# Mutating a nanobody against the sorting nexin-17 PX domain

The target is the PX domain of rat sorting nexin-17: MHFSIPETESRSGDSGGSTYVAYNIHVNGVLHCRVRYSQLLGLHEQLRKEYGANVLPAFPPKKLFSLTPAEVEQRREQLEKYMQAVRQDPLLGSSETFNSFLRRAQQET

The starting nanobody is: QLQLVESGGGLVQAGGSMRLSCAASRNIIGYAMGWHRQAPGKQRELVAKIVGSSATYADSVKGRFTISRDNTKNTVYLQMNSLKVEDTAVYYCAASMEDDDIYYWGQGTQVTVSS

The predicted pose of the binder on its target:
Amino acid sequence: MHFSIPETESRSGDSGGSTYVAYNIHVNGVLHCRVRYSQLLGLHEQLRKEYGANVLPAFPPKKLFSLTPAEVEQRREQLEKYMQAVRQDPLLGSSETFNSFLRRAQQET
Amino acid sequence: QLQLVESGGGLVQAGGSMRLSCAASRNIIGYAMGWHRQAPGKQRELVAKIVGSSATYADSVKGRFTISRDNTKNTVYLQMNSLKVEDTAVYYCAASMEDDDIYYWGQGTQVTVSS
């Protein structure tokens, strides 16, 4: 199982006049789900609670206010590496927390 | 839901000044506020942002533009001085409470700087 985040999209929010950045997660080259930074942050925080901070790969920091296109690309790369490292870890990658996150994100996409 | 309405745009001669206003439909305390602009055929770019009382500017406008906020009026301002033809664009007010996820946008106001 190979994870990648090859692209991002600017999408319209539920309310008129709003947008958000979606990170498109692919599994074995096929689009699996679209998620926001805050959803991945929630996954990270849950895994940190369950397994301890020293087990987790680096997670890109929050930023106050909007990201430039270059900052979005840097975050995309960091999130891709994060997901790949979690998947490859025998403990984190087999966790119900990680696998249930992927199932819910796919259903919501 | 946060709605943003810009005003104050129009035509101005190079070297002139103009002040843009952005009225928010609700309390803006806790929001990062900013101004973006988009010239024809170009990407929308951040011009200025204010988080709390801390302002940040694009290099191209530093020293000429000033962002400010009045939380009691739920309003954000952009004072533009020493305007150049290159400042011609549609200017958009923007807000984010969670700065990495959802951005609220106004409809934009046209600023045209003539030589």
């Amino acid at each position: 199982m190979h994870f990648s985040i090859p692209e991002t999209e600017s999408r319209s929010g539920d309310s008129g006049g709003s947008t958000y950045v979606a990170y498109n997660i692919h599994v074995n080259g096929v689009l699996h789900c679209r998620v926001r930074y805050s959803q991945l942050l929630g996954l990270h925080e849950q895994l940190r609670k369950e397994y301890g901070a020293n087990v987790l790969p680096a997670f890109p920091p929050k930023k106050l206010f909007s990201l430039t296109p270059a900052e979005v690309e840097q975050r995309r790369e960091q999130l891709e590496k994060y997901m790949q490292a979690v998947r490859q870890d025998p403990l984190l990658g087999s966790s119900e927390t990680f696998n249930s996150f992927l199932r819910r994100a796919q259903q919501e996409t | 839901q946060l709605q943003l309405v810009e005003s104050g745009g129009g035509l101005v001669q190079a070297g002139g000044s103009m002040r843009l206003s952005c009225a928010a439909s609700r309390n803006i305390i806790g929001y990062a506020m900013g101004w973006h602009r988009q010239a024809p055929g170009k990407q929308r770019e951040l011009v200025a942002k204010i988080v709390g009382s801390s302002a940040t500017y694009a290099d191209s406008v530093k020293g000429r533009f000033t962002i400010s906020r009045d939380n009691t009026k739920n309003t954000v301002y952009l004072q533009m001085n020493s305007l150049k033809v290159e400042d011609t664009a549609v200017y958009y007010c923007a807000a984010s409470m969670e700065d990495d996820d959802i951005y609220y946008w106004g409809q934009g106001t046209q600023v045209t700087v003539s030589s």

The site on the target comprises strand residues S18, T19 and Y20, helix residues Y37, S38 and P69, and loop residues S15, G17, R36 and K62 through S66. Below, residues belong to the binder unless marked as the target's, and numbering is sequential along each chain.

All structures and binding changes are computed, not measured. Each variant is made from, and compared with, the incumbent, the best design so far.

## D99T

D99, in CDR3, has no stable contact with the target. What does D99T do to predicted affinity?

Result: It lowers it. T99 gains a backbone hydrogen bond to target S38, but D101 loses its hydrogen bonds to that serine, possibly a poor trade.

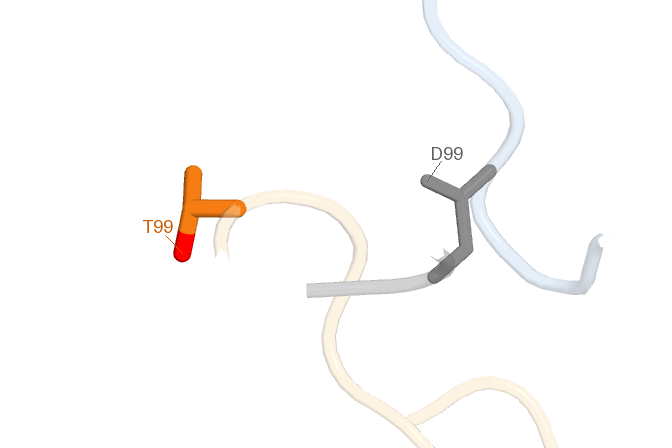
D99T, with the old binder overlaid on the new pose, the old side chain gray and the new orange; target residues, elsewhere blue, are too distant to draw. Only one of the repeated predictions is pictured each time, with dashes for its possible hydrogen bonds; some don't hold up in repeat predictions, and the text doesn't count them.

## A95F

A95, in CDR3, grazes target F65. How does A95F alter the modelled interaction?

Result: It leaves it essentially unaltered, and A95 stays. The larger ring still only grazes target F65, so it apparently adds little useful packing.

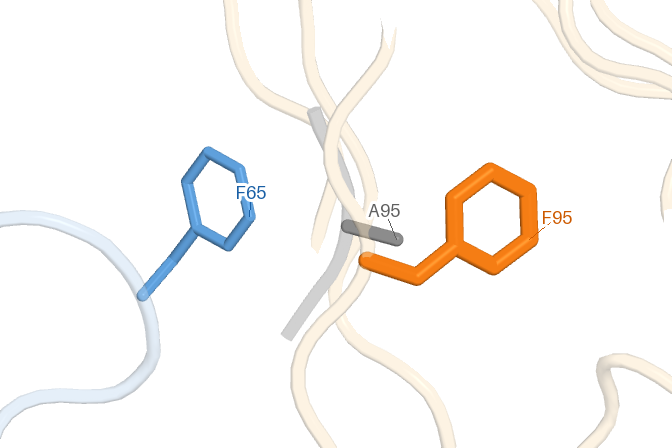
A95F beside target F65.

## D99Y

D99 still lacks a steady partner. How does D99Y compare with the incumbent in predicted affinity?

Result: It probably falls short. Y99 only brushes target Y37 and S38. D100 gains a salt bridge to target R36, but L46 leaves target F65 and D101 loses its bond to the target S38 backbone, losses that may weigh more.

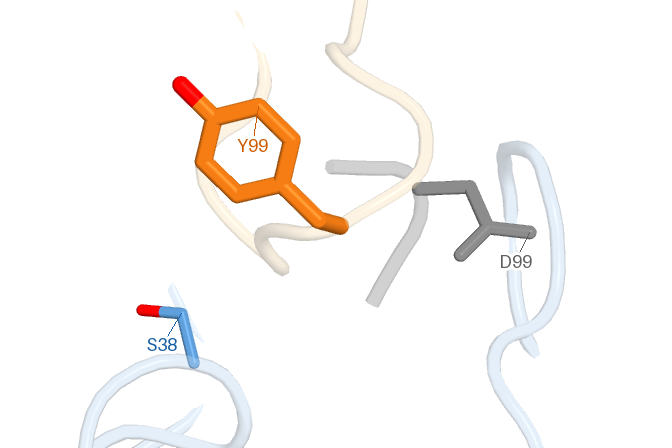
D99Y near target S38, with the old binder overlaid on the new pose.

## M33W and D99Q

M33, in CDR1, lightly touches target F65, while D99 is unpartnered. Is predicted binding lower or higher after M33W and D99Q?

Result: Neither; it is about the same, and the incumbent stands. W33 hardly reaches target F65, and Q99 finds no partner. Gains and losses elsewhere may cancel.

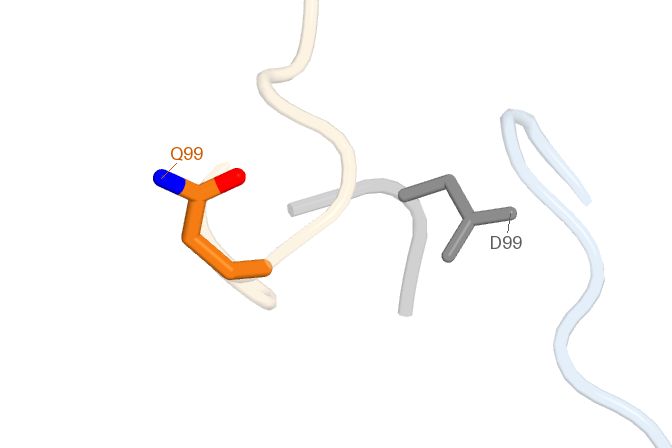
D99Q, with the old binder overlaid on the new pose and no target residue in range.

## D99P and Y103E

Unlike the unengaged D99, Y103 in CDR3 pairs backbones with target T19 and rests against target F65 and S66. Is the variant with D99P and Y103E predicted to be a poorer binder?

Result: Yes, a poorer one, and it cannot be placed reliably on the target. Proline may distort the loop, or glutamate may suit the aromatic neighbour badly; the effects cannot be separated.

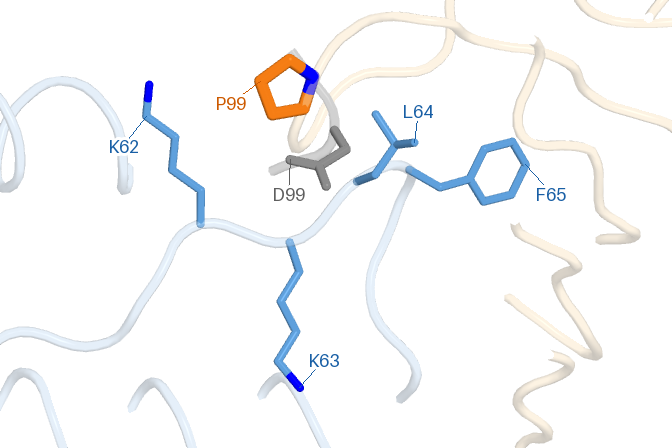
D99P with target K62, K63, L64 and F65.

## S96V and E98P

In CDR3, S96 skims target F65 and E98 makes no lasting contact. Would S96V and E98P hurt binding?

Result: No, they are predicted to help, and this variant becomes the incumbent. V96 sits against target F65, P98 makes a backbone hydrogen bond to target K62, and D100 gains a salt bridge to target R36. Valine plausibly offers the ring a better nonpolar surface and proline may stiffen the loop, but neither is tested alone.

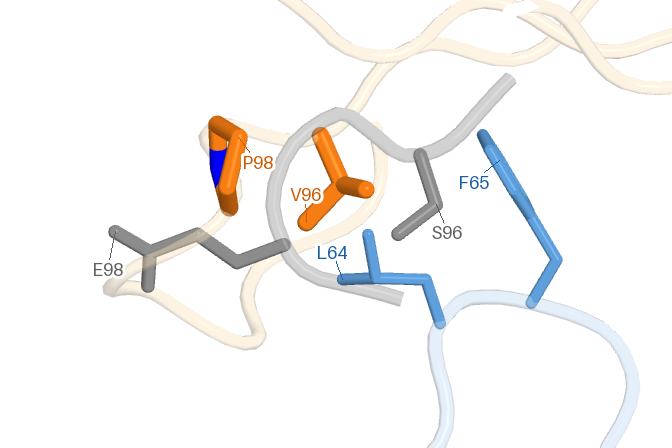
S96V and E98P with target L64 and F65.

## A32F and D101N

A32, in CDR1, contacts target F65. D101, in CDR3, forms a salt bridge with target R36 and hydrogen bonds to target Y37 and S38. What do A32F and D101N do to predicted affinity?

Result: They lower it sharply, and the pose shifts. F32 meets target L64 and F65, while N101 moves to target V21 and L67. Losing the charge may release an anchor, or the added bulk may displace the binder.

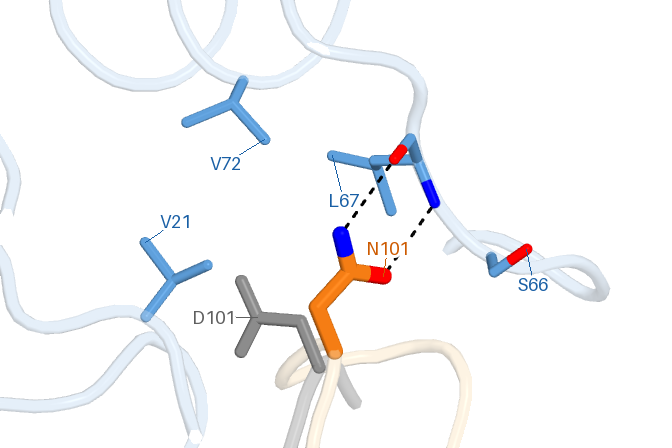
D101N with target V21, S66, L67 and V72, the old binder overlaid on the new pose.

## Y103Q

Y103 lies against target F65 and hydrogen-bonds to the backbones of target T19 and F65. How does Y103Q alter the modelled interaction?

Result: It diminishes it. Q103 keeps the pairing with target T19 and adds hydrogen bonds to target S66, but L46 and A94 lose contact with target F65. The tyrosine ring may help organize that hydrophobic cluster.

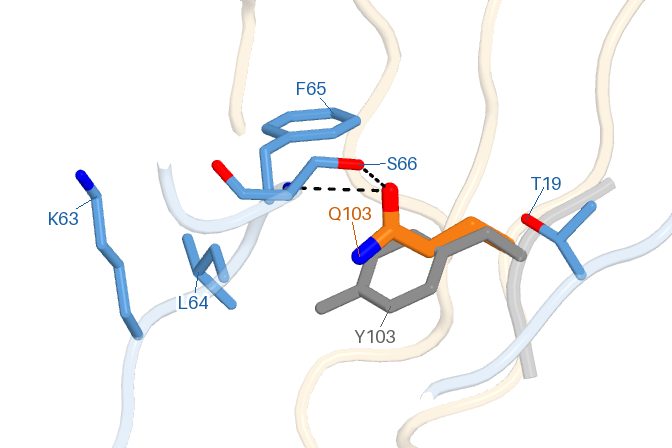
Y103Q with target T19, K63, L64, F65 and S66.

## M33L

M33 has only glancing contact with target F65. How does M33L compare with the incumbent in predicted affinity?

Result: It slightly outperforms the incumbent and replaces it. L33 touches target F65 just as lightly, so the contacts do not explain the gain.

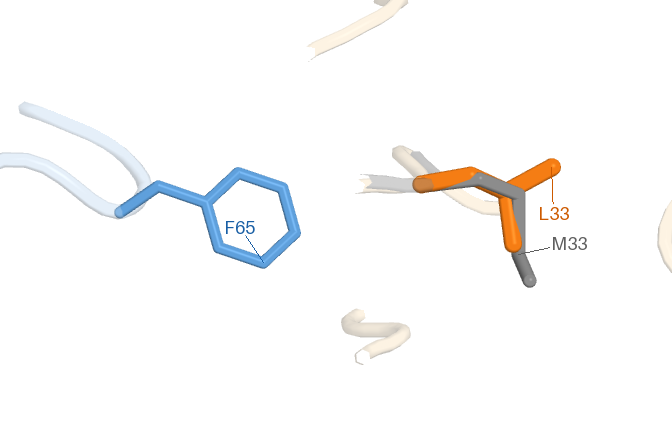
M33L beside target F65.

## D100Q and I102Q

In CDR3, D100 forms a salt bridge with target R36, and I102 leans on the same arginine. Is predicted binding lower or higher after D100Q and I102Q?

Result: Much lower, and no dependable pose emerges. Glutamine supplies neither aspartate's charge nor isoleucine's nonpolar surface, and either loss could loosen the hold on target R36.

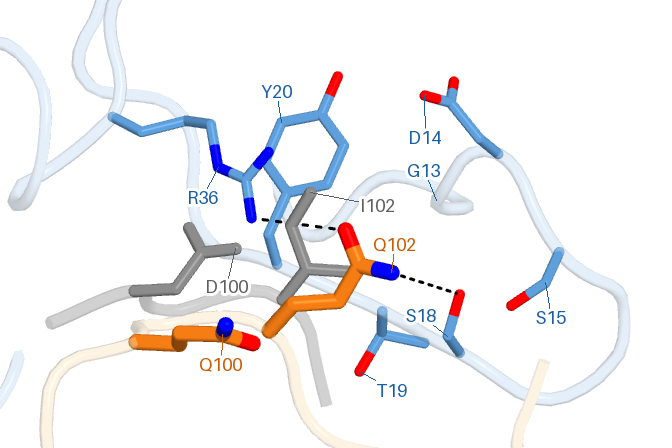
D100Q and I102Q with target residues including S18, T19, Y20 and R36.

## A95T

A95 still makes only marginal contact with target F65. Is the A95T variant predicted to be a poorer binder?

Result: Yes, far poorer, with no trustworthy pose to inspect. Phenylalanine is tolerated here in the starting design, so size alone is an unlikely cause. Threonine's hydroxyl or its branching near the backbone may disturb the base of CDR3.

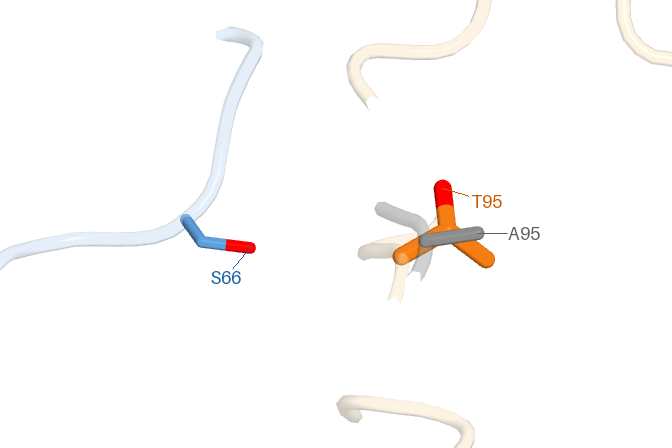
A95T near target S66, with the old binder overlaid on the new pose.

## G30S

G30, in CDR1, has no consistent target contact. Would G30S hurt binding?

Result: No, it is predicted to help slightly and is carried forward. S30 also lacks a partner, so the contacts offer no explanation.

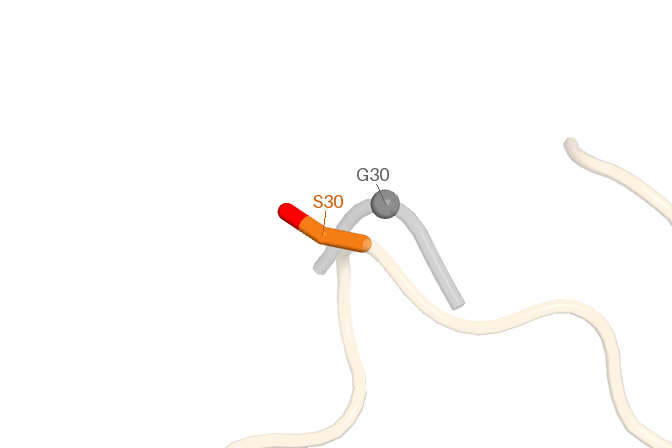
G30S, with no target residue near enough to draw.

## D99T in the current incumbent

D99 now forms a salt bridge with target K62. What does D99T do to predicted affinity here?

Result: Nothing meaningful, so D99 stays. T99 merely brushes target S38 and K62, but D100 gains hydrogen bonds to both, perhaps compensating. The same mutation is unfavorable in the starting design, so its effect seems to depend on context.

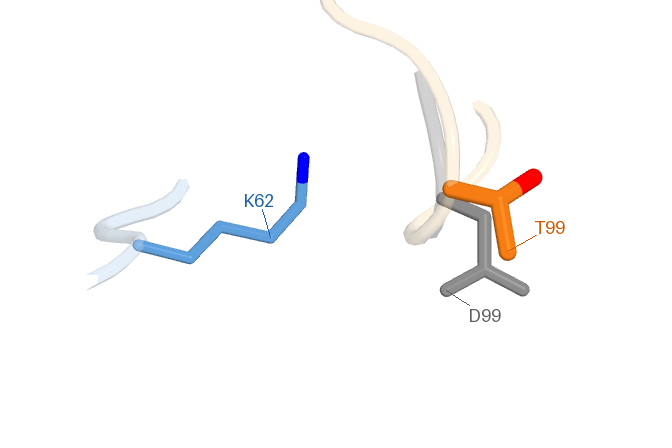
D99T beside target K62.

## T56D and P98E

T56, in CDR2, has no steady partner, and P98 skims target K62 and L64. How does the variant with T56D and P98E compare with the incumbent in predicted affinity?

Result: It does slightly better, and both mutations are kept. The restored E98 makes a backbone hydrogen bond to target K62 and, along with V96, settles against target L64. That packing may help, although a contribution from D56, which lacks a stable contact, cannot be excluded.

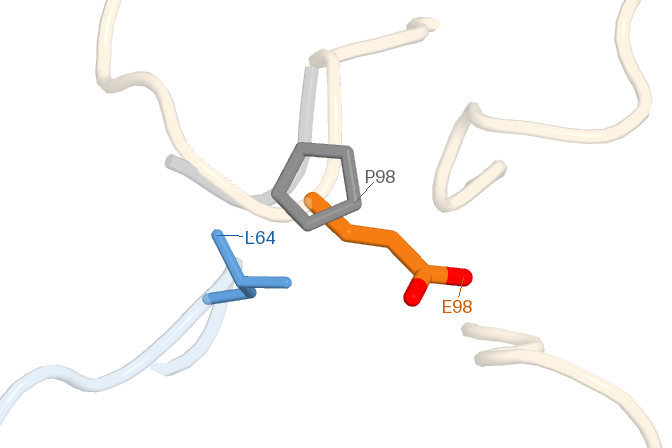
P98E beside target L64.

## The final design and what the target wants

The best design overall carries G30S, M33L, T56D and S96V: QLQLVESGGGLVQAGGSMRLSCAASRNIISYALGWHRQAPGKQRELVAKIVGSSADYADSVKGRFTISRDNTKNTVYLQMNSLKVEDTAVYYCAAVMEDDDIYYWGQGTQVTVSS

It is predicted to bind far better than the start, with moderate confidence in the modelled interface.

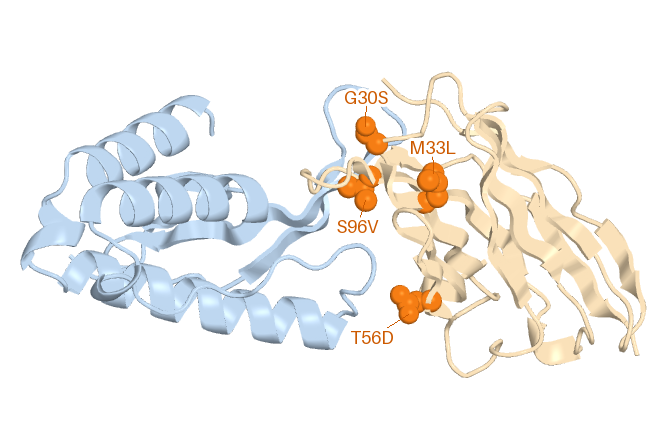
The final complex, with the target pale blue, the binder pale orange and side chains that differ from the start as orange spheres.

The predictions favor nonpolar side chains around target L64 and F65, supplied by L46, V51, A94 and V96, together with aromatic Y103. At target R36, they favor acidic D100 and D101 beside hydrophobic I102, with D101 also hydrogen-bonding to target Y37 and S38. Y103 and W105 add backbone pairing with target T19 and G17.

They disfavor threonine at 95, glutamine at 103, and the paired mutations that remove an acid facing target R36. No tested replacement of D99 yields an improved variant, and neither does aromatic bulk at 32, 33 or 95.